The starting design was a 71-residue minibinder directed against a polysaccharide deacetylase family protein from Eubacteriales.

Target sequence, possibly a single domain of the protein: MYLTFDCGYENGFTAAILDTLKEKKVPAAFFVTGDFLDAAPDMIKRMTKEGHIVGNHTEHHPDMSAISSLSAFQQELSAVEASYAEITGESLPAYYRPPQGKYSPENLKQADELGYATIFWSLAYVDWNQDDQPTREEAFEKLLGRIHPGAVVLLHSTSEANASYLGELLDQWKALGYRFGTLDELTGQDLSSDDPKADPGGHDDV

Starting binder sequence: GERVYGVVLRIYPDPDDPNYARVLVWAVDQDGYKFQVLIRVRRSDPDVQRLEVGNVILFDPDEEVPRITIV

The predicted pose of the binder on its target:
């Protein structure tokens, strides 16, 4: 299985999530926006140093399917790349998750032309509502009941509920026999290196 | 296995064997659940030769080297 977090902003729960992942020795991917990079540069440094993949969730979190221009599409990704490089001194891994999972066929081509692997999810639940956080019982019913081989799990780093029970959730997924892989394993590519923008010789050569 | 529909997200040459390509797919199973999978396809397949990112394909996700049909 592949554990991923969307990080739209920082509200104080990311450090606890990272502490839990370190204790349990679980690698994850964090899809970050411009707002998250500006608010939480120390969390970006921790994610990178602690062996997690940091991916691109766009600068402004717009509906990317409404963007038809390659230049406008690239601007949303390039701003995140620049901020990550300024914070860490490293190149951003070439993983992209569209805001709200919204895309067009043209967006998929644009992401691929820019060297990005587009990452969606296969298991998620409503954890993003700050006024109505799930109970532990509701979360475990969905997250344990719907787990499957090769699952890409989407959680939000802004969820207090997720931060409170992540350790137990990881233990129960391990008890079910799941191993935690990286996005490099999912895609069969080394997109997490310092040169993730290298064109691997092409979508055009198939 | 049963064949499923998916959208092509990325296509690249197989790093281990030039007769194959790797295709990253966002697919839907028979129960309507979405999943992301990397498949290995034979470059000699005529449908693989004309495959583009953004195409919808029909394939068996349980096969090691599935044949694909562009929808």
């Amino acid at each position: 299985m592949y554990l991923t977090f969307d990080c739209g902003y920082e509200n104080g729960f990311t450090a606890a999530i990272l502490d839990t992942l370190k204790e349990k020795k679980v690698p994850a991917a964090f899809f970050v926006t411009g707002d998250f990079l500006d608010a939480a540069p120390d969390m970006i440094k921790r994610m990178t140093k602690e062996g997690h993949i940091v991916g691109n969730h766009t600068e402004h979190h717009p509906d990317m399917s409404a963007i038809s221009s390659l230049s406008a599409f690239q601007q949303e990704l390039s701003a995140v790349e620049a901020s990550y490089a300024e914070i860490t001194g490293e190149s951003l891994p070439a993983y992209y998750r569209p805001p709200q999972g919204k895309y067009s066929p043209e967006n998929l081509k644009q992401a691929d032309e820019l060297g990005y692997a587009t990452i969606f999810w296969s298991l998620a639940y409503v954890d993003w509502n700050q006024d109505d956080q799930p109970t532990r019982e509701e979360a475990f019913e969905k997250l344990l009941g719907r787990i499957h081989p090769g699952a890409v799990v989407l959680l939000h780093s802004t969820s207090e509920a997720n931060a409170s029970y992540l350790g137990e959730l990881l233990d129960q997924w391990k008890a079910l026999g799941y191993r935690f892989g990286t996005l490099d394993e999912l895609t069969g590519q080394d997109l997490s290196s310092d040169d993730p923008k290298a064109d691997p010789g092409g979508h055009d050569d198939v | 296995g049963e064949r499923v529909y998916g959208v092509v997200l990325r296509i690249y040459p197989d790093p281990d064997d030039p007769n194959y390509a790797r295709v990253l797919v966002w697919a839907v199973d028979q129960d309507g659940y979405k999943f992301q999978v990397l498949i290995r396809v034979r470059r000699s397949d005529p449908d693989v030769q004309r495959l583009e990112v953004g195409n919808v394909i029909l394939f068996d996700p349980d096969e090691e080297v599935p044949r694909i049909t562009i929808v």

The binder laid its first three strands across a surface of target helices and loops. Binder L9 and W26 covered a hydrophobic patch formed by target L108, F120 and W121, while binder Q36 hydrogen-bonded to the adjacent target backbone. Binder L24 and L38 rested against target T187, and binder R10 and E52 formed salt bridges with target D112 and K109, respectively. All structures and outcomes described here were computed, and none was measured experimentally.

## Variant 1: L9W and V48T

The L9W/V48T mutant was predicted to bind far less avidly than the starting design. Binder L9 had sat against target L108 and F120, whereas V48, in the binder's helix, only grazed target V206. The variant could not be placed reliably on the target. Tryptophan may have been too bulky for the leucine site, although the swaps were not tested separately.

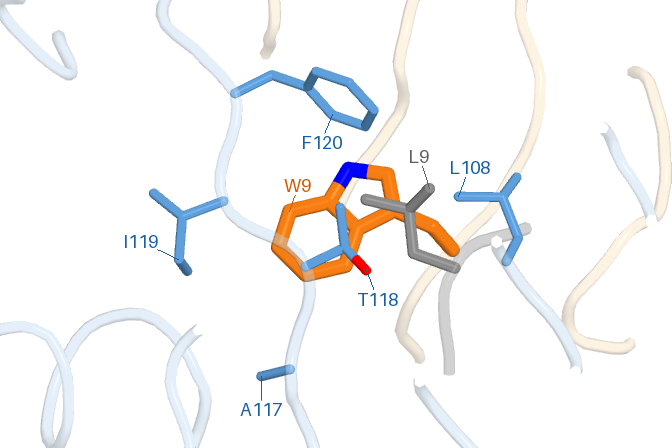
Binder L9W near target L108 and F120, with the old side chain in gray, the new one in orange and target residues in blue. Each close-up shows one of several predicted models, with close polar atoms joined by dashes; the text goes by what most predictions agree on, which may be fewer bonds.

## Variant 2: K34N and V56E

The strand swaps K34N and V56E in the binder strengthened predicted binding. Position 34 lightly touched target W121 and S122 before and after, and position 56 had no stable contact. Elsewhere, binder R10 gained contact with target Y116, and binder E52 lost its salt bridge. These contacts did not clearly explain the gain. This variant became the parent sequence, on which further swaps were made.

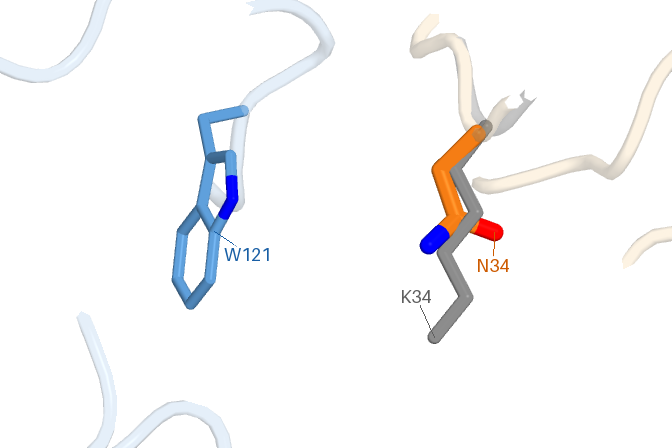
Binder K34N beside target W121.

## Variant 3: W26P and S44D

Predicted affinity after W26P and S44D was greatly reduced. Binder W26, on strand 2, had lain against target Y103 and F120, while binder loop residue S44 made no lasting contact. No dependable complex emerged. Proline was the likelier cause, since it removes the aromatic ring and the backbone NH used in strand pairing.

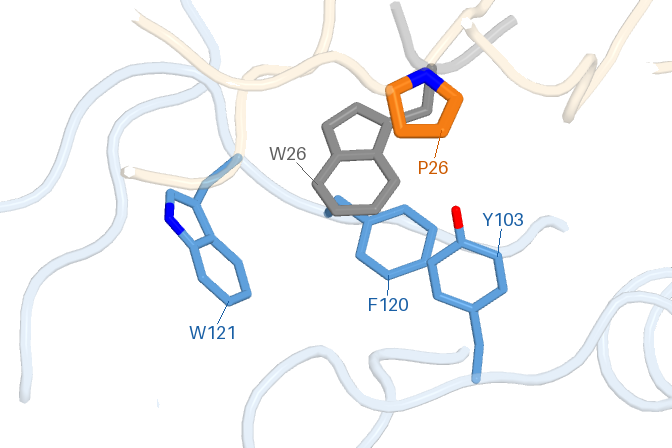
Binder W26P with target Y103, F120 and W121.

## Variant 4: N34L and L38E

The N34L/L38E mutant was expected to bind much less avidly than the parent sequence. On binder strand 3, N34 had been peripheral and L38 had leaned on target T187. The variant's binding orientation was uncertain. Partly burying a carboxylate where leucine had been may have been costly, though N34L could also have contributed.

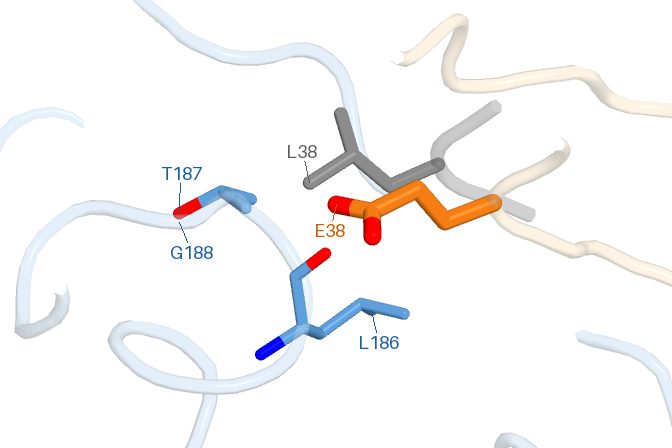
Binder L38E near target L186, T187 and G188.

## Variant 5: L9F and L38G

The strand swaps L9F and L38G sharply weakened modelled binding. Binder F9 still met target L108 and F120 and also reached T118, but G38 in the binder lost hold of target T187. The binder shifted, and its R10 left target D112 for T187. A larger residue at one site and a missing side chain at the other plausibly tilted the sheet.

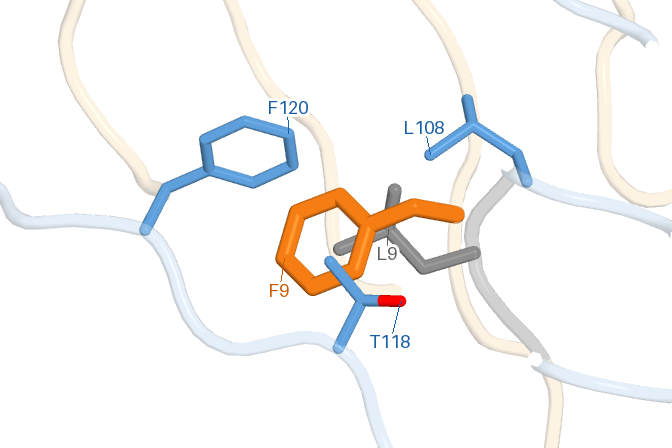
Binder L9F with target L108, T118 and F120.

## Variant 6: L9K and D16E

Computed affinity fell steeply after L9K and D16E. Binder D16 lay in a loop without steady target contact, whereas L9K put a charge where leucine had met target L108 and F120. No reliable arrangement was obtained, but lysine probably suited this nonpolar patch poorly.

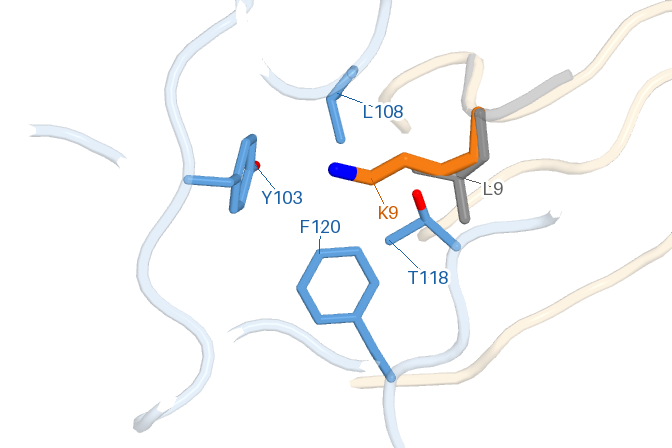
Binder L9K, overlaid on the parent's pose, with target Y103, L108, T118 and F120.

## Variant 7: Y12R and L24I

The Y12R/L24I mutant was predicted to bind far less tightly than the parent sequence. On strand 1, position 12 traded contact with target Q189 for a salt bridge to target D112, and binder I24 settled against target T187. Binder L38 lost its contact with that threonine, and binder R10 lost its hydrogen bond to the target G115 backbone. The new charge pair apparently did not offset these disturbances.

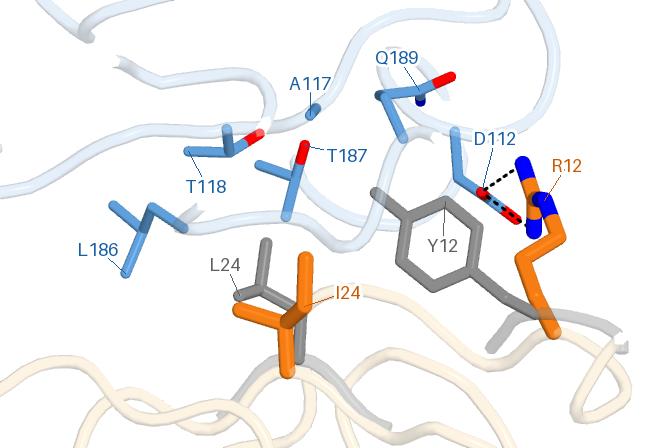
Binder Y12R and L24I with target D112, T187 and Q189.

## Variant 8: R10S and L38M

The interface swaps R10S and L38M strengthened predicted binding. Binder S10 gave up the arginine's salt bridge to target D112 and only brushed target A117 and T118, while binder M38 preserved contact with target T187. New hydrogen bonds joined binder W26 to the target W121 backbone, and the binder Q36 backbone to target S122. The smaller serine or the flexible methionine may have let the sheet seat better. Both swaps entered the parent sequence.

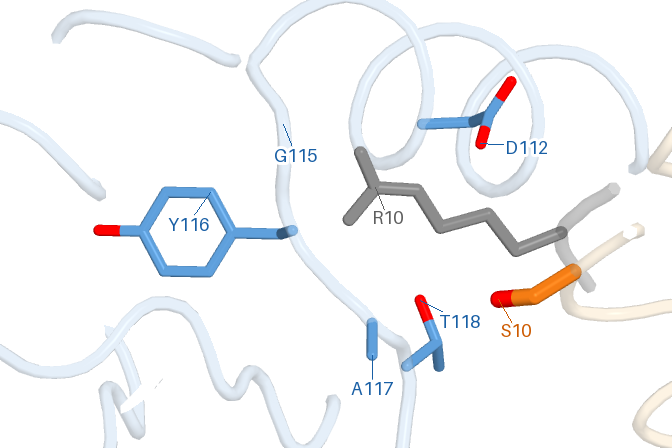
Binder R10S near target D112, G115, Y116, A117 and T118.

## Variant 9: Y33F and F35W

Modelled affinity was reduced after Y33F and F35W, both on strand 3. Position 33 lost contact with target R146, while position 35 stayed against target S122. Binder W26 lost its hydrogen bond to target W121, and binder M38 left target T187. Either the missing hydroxyl or the larger ring could have been responsible.

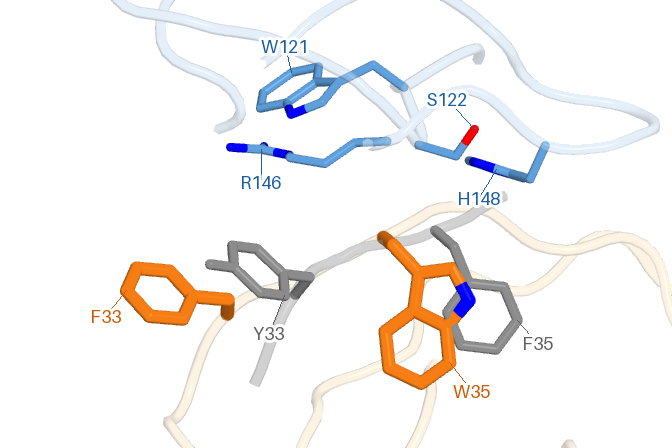
Binder Y33F and F35W with target W121, S122, R146 and H148.

## Variant 10: L9Y and W26V

The L9Y/W26V mutant was expected to bind much more weakly than the parent sequence. The original side chains had together covered target Y103, L108, F120 and W121, and the variant had no trustworthy placement. Enlarging one while shrinking the other probably spoiled the fit to this patch.

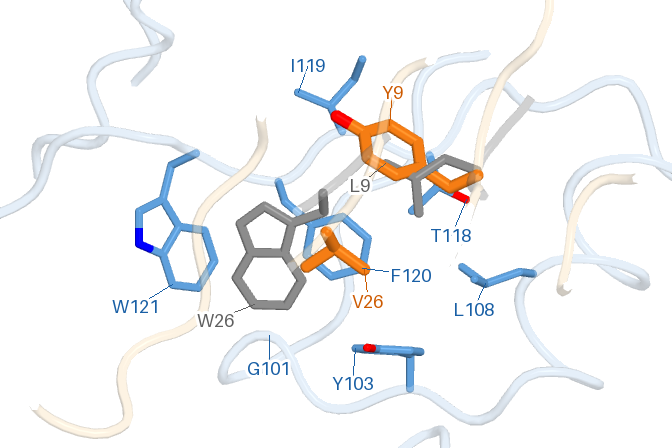
Binder L9Y and W26V with target Y103, L108, F120 and W121.

## Variant 11: L9I and D29E

The conservative swaps L9I and D29E greatly weakened computed binding. Binder I9 retained the leucine's partners and added target T118, but position 29, on strand 2, lost its salt bridge to target R146. Hydrogen bonds from binder W26 to target W121 and from binder Q36 to target S122 also disappeared. Branching and length may therefore have mattered even with hydrophobicity and charge preserved.

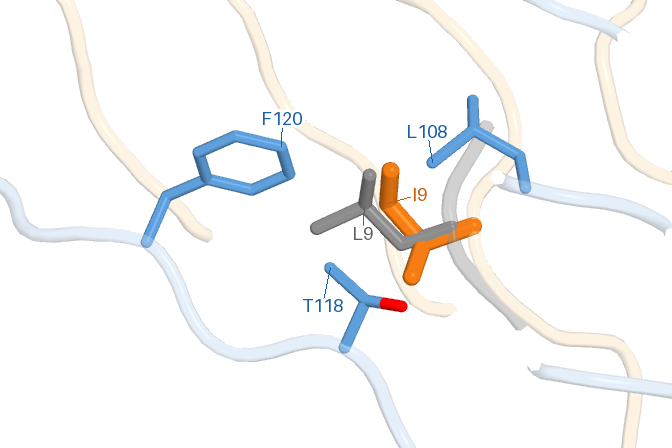
Binder L9I beside target L108, T118 and F120.

## Variant 12: L9F and Q36V

Predicted affinity was much lower after L9F and Q36V. Binder F9 exchanged target L108 for T118. Binder V36 nestled among target F120, W121, S122 and V152, but lacked the glutamine's hydrogen bonds. Nonpolar contact may be a poor substitute beside exposed backbone, although L9F had also appeared in an earlier large loss.

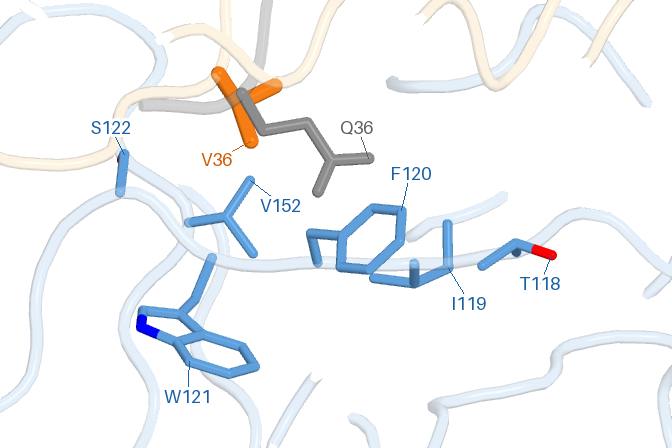
Binder Q36V with target F120, W121, S122 and V152.

## Variant 13: F35L and G54A

The F35L/G54A mutant was predicted to bind more avidly than the parent sequence. On binder strand 4, A54 fitted against target P105, L108 and K109, a helix that glycine had only skimmed. Binder L35 made lighter contact with target S122, binder Q36 reached target V152, and binder V7 withdrew from target Y103 and L108. The added methyl group plausibly filled a small gap, though its effect was not isolated. Both swaps were carried forward.

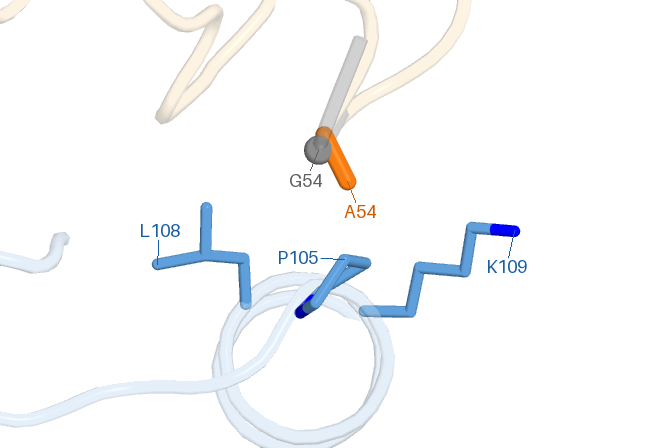
Binder G54A with target P105, L108 and K109.

## Variant 14: Y33H and L35F

The strand 3 swaps Y33H and L35F weakened predicted binding. The restored phenylalanine again pressed against target S122, but binder H33 did not hold target R146, and binder W26 lost its hydrogen bond to target W121. As in variant 9, replacing the tyrosine and enlarging position 35 were both possible causes.

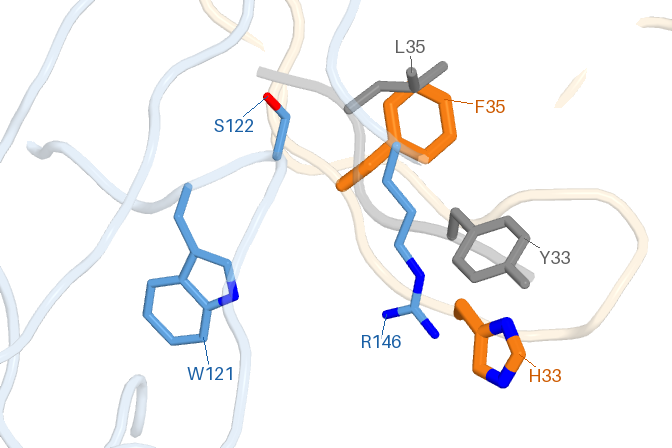
Binder Y33H and L35F near target W121, S122 and R146.

## Variant 15: W26F and T69V

Computed affinity was essentially unchanged after W26F and T69V. Binder F26 kept target F120 but lost Y103 and W121, while binder V7 regained target L108. Loop position 69 had no stable contact in either form. An aromatic ring against target F120 may have been sufficient here. The parent sequence was retained.

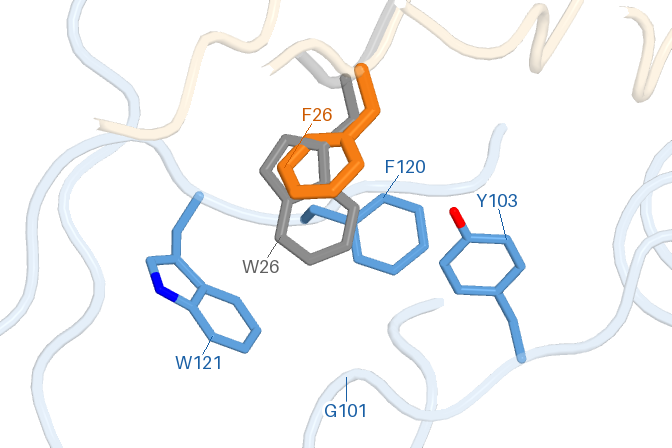
Binder W26F with target G101, Y103, F120 and W121.

## Variant 16: V8T and Y12L

The V8T/Y12L mutant was expected to bind far less avidly than the parent sequence. On binder strand 1, V8 had marginal contact with target L108, and Y12 had rested on target Q189. The modelled complex was too uncertain to show whether the lost ring or the more polar strand mattered more.

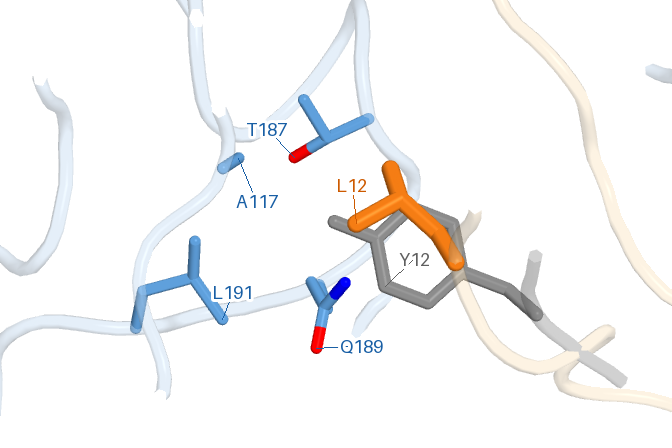
Binder Y12L near target A117, T187, Q189 and L191.

## Variant 17: S10D and L35I

The strand swaps S10D and L35I severely weakened modelled binding. Binder D10 brought a negative charge close to target D112, suggesting electrostatic repulsion. Position 35 remained in slight contact with target S122, and binder W26 no longer lay against target W121.

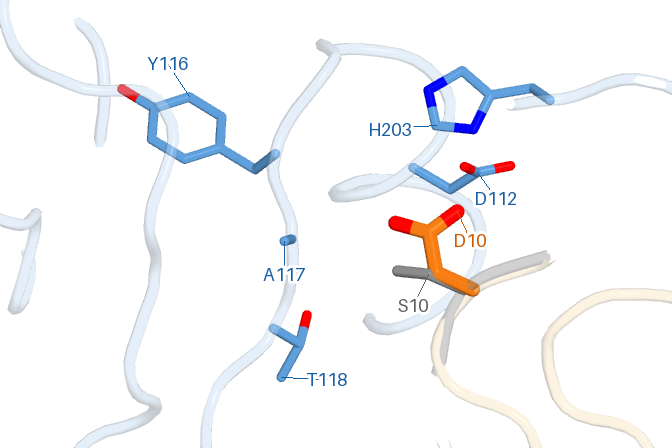
Binder S10D with target D112, Y116, A117 and T118.

## Variant 18: Y12M and Y33F

Predicted affinity declined after Y12M and Y33F. Binder M12 and F33 kept the tyrosines' respective contacts with target Q189 and R146, although binder W26 lost its close fit against target W121. The contacts at the swapped sites did not explain the decline.

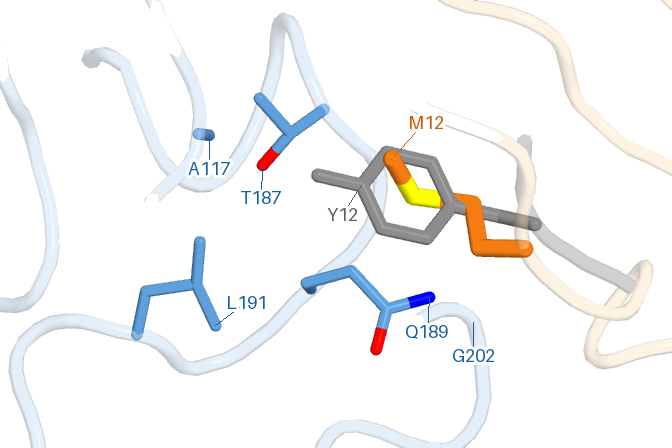
Binder Y12M near target A117, T187, Q189 and L191.

## Final design

Variant 13 was the best design overall, with a confidently modelled interface and far stronger predicted binding than the start. It carried R10S, K34N, F35L, L38M, G54A and V56E.

Final binder sequence: GERVYGVVLSIYPDPDDPNYARVLVWAVDQDGYNLQVMIRVRRSDPDVQRLEVANEILFDPDEEVPRITIV

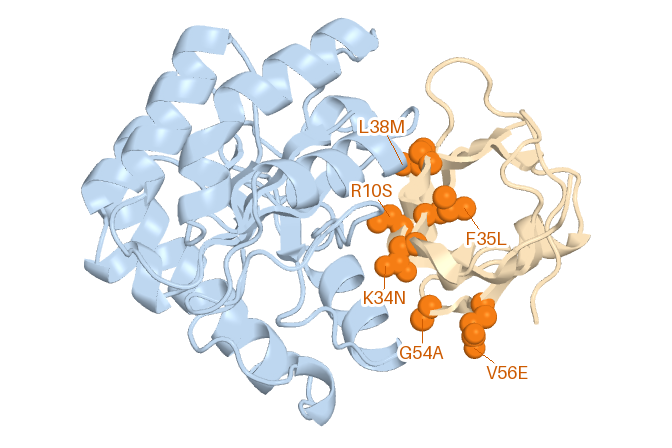
The final complex, with the target in pale blue, the binder in pale orange and side chains that differ from the start as orange spheres.

The predictions favored a closely fitted hydrophobic cover over target L108 and F120, although paired swaps left individual preferences as inferences. Leucine was preferred at binder position 9, as every variant replacing it fared far worse, even with isoleucine. Position 26 appeared to need an aromatic ring, with either tryptophan or phenylalanine serving. Around this center, the favored binder had glutamine at 36 to hydrogen-bond with the target backbone, methionine or leucine at 38 against target T187, and valine at 53 and alanine at 54 against the helix bearing target L108. It also kept tyrosines at 12 and 33 beside target Q189 and R146, aspartate at 29, and a small neutral residue at 10.

The predictions argued against charge or extra bulk at binder position 9, an acid at 10 near target D112, proline or valine at 26, valine at 36, and glycine or glutamate at 38. Fit seemed to count for more than added charge pairing, since designs improved while losing salt bridges to target K109 and D112.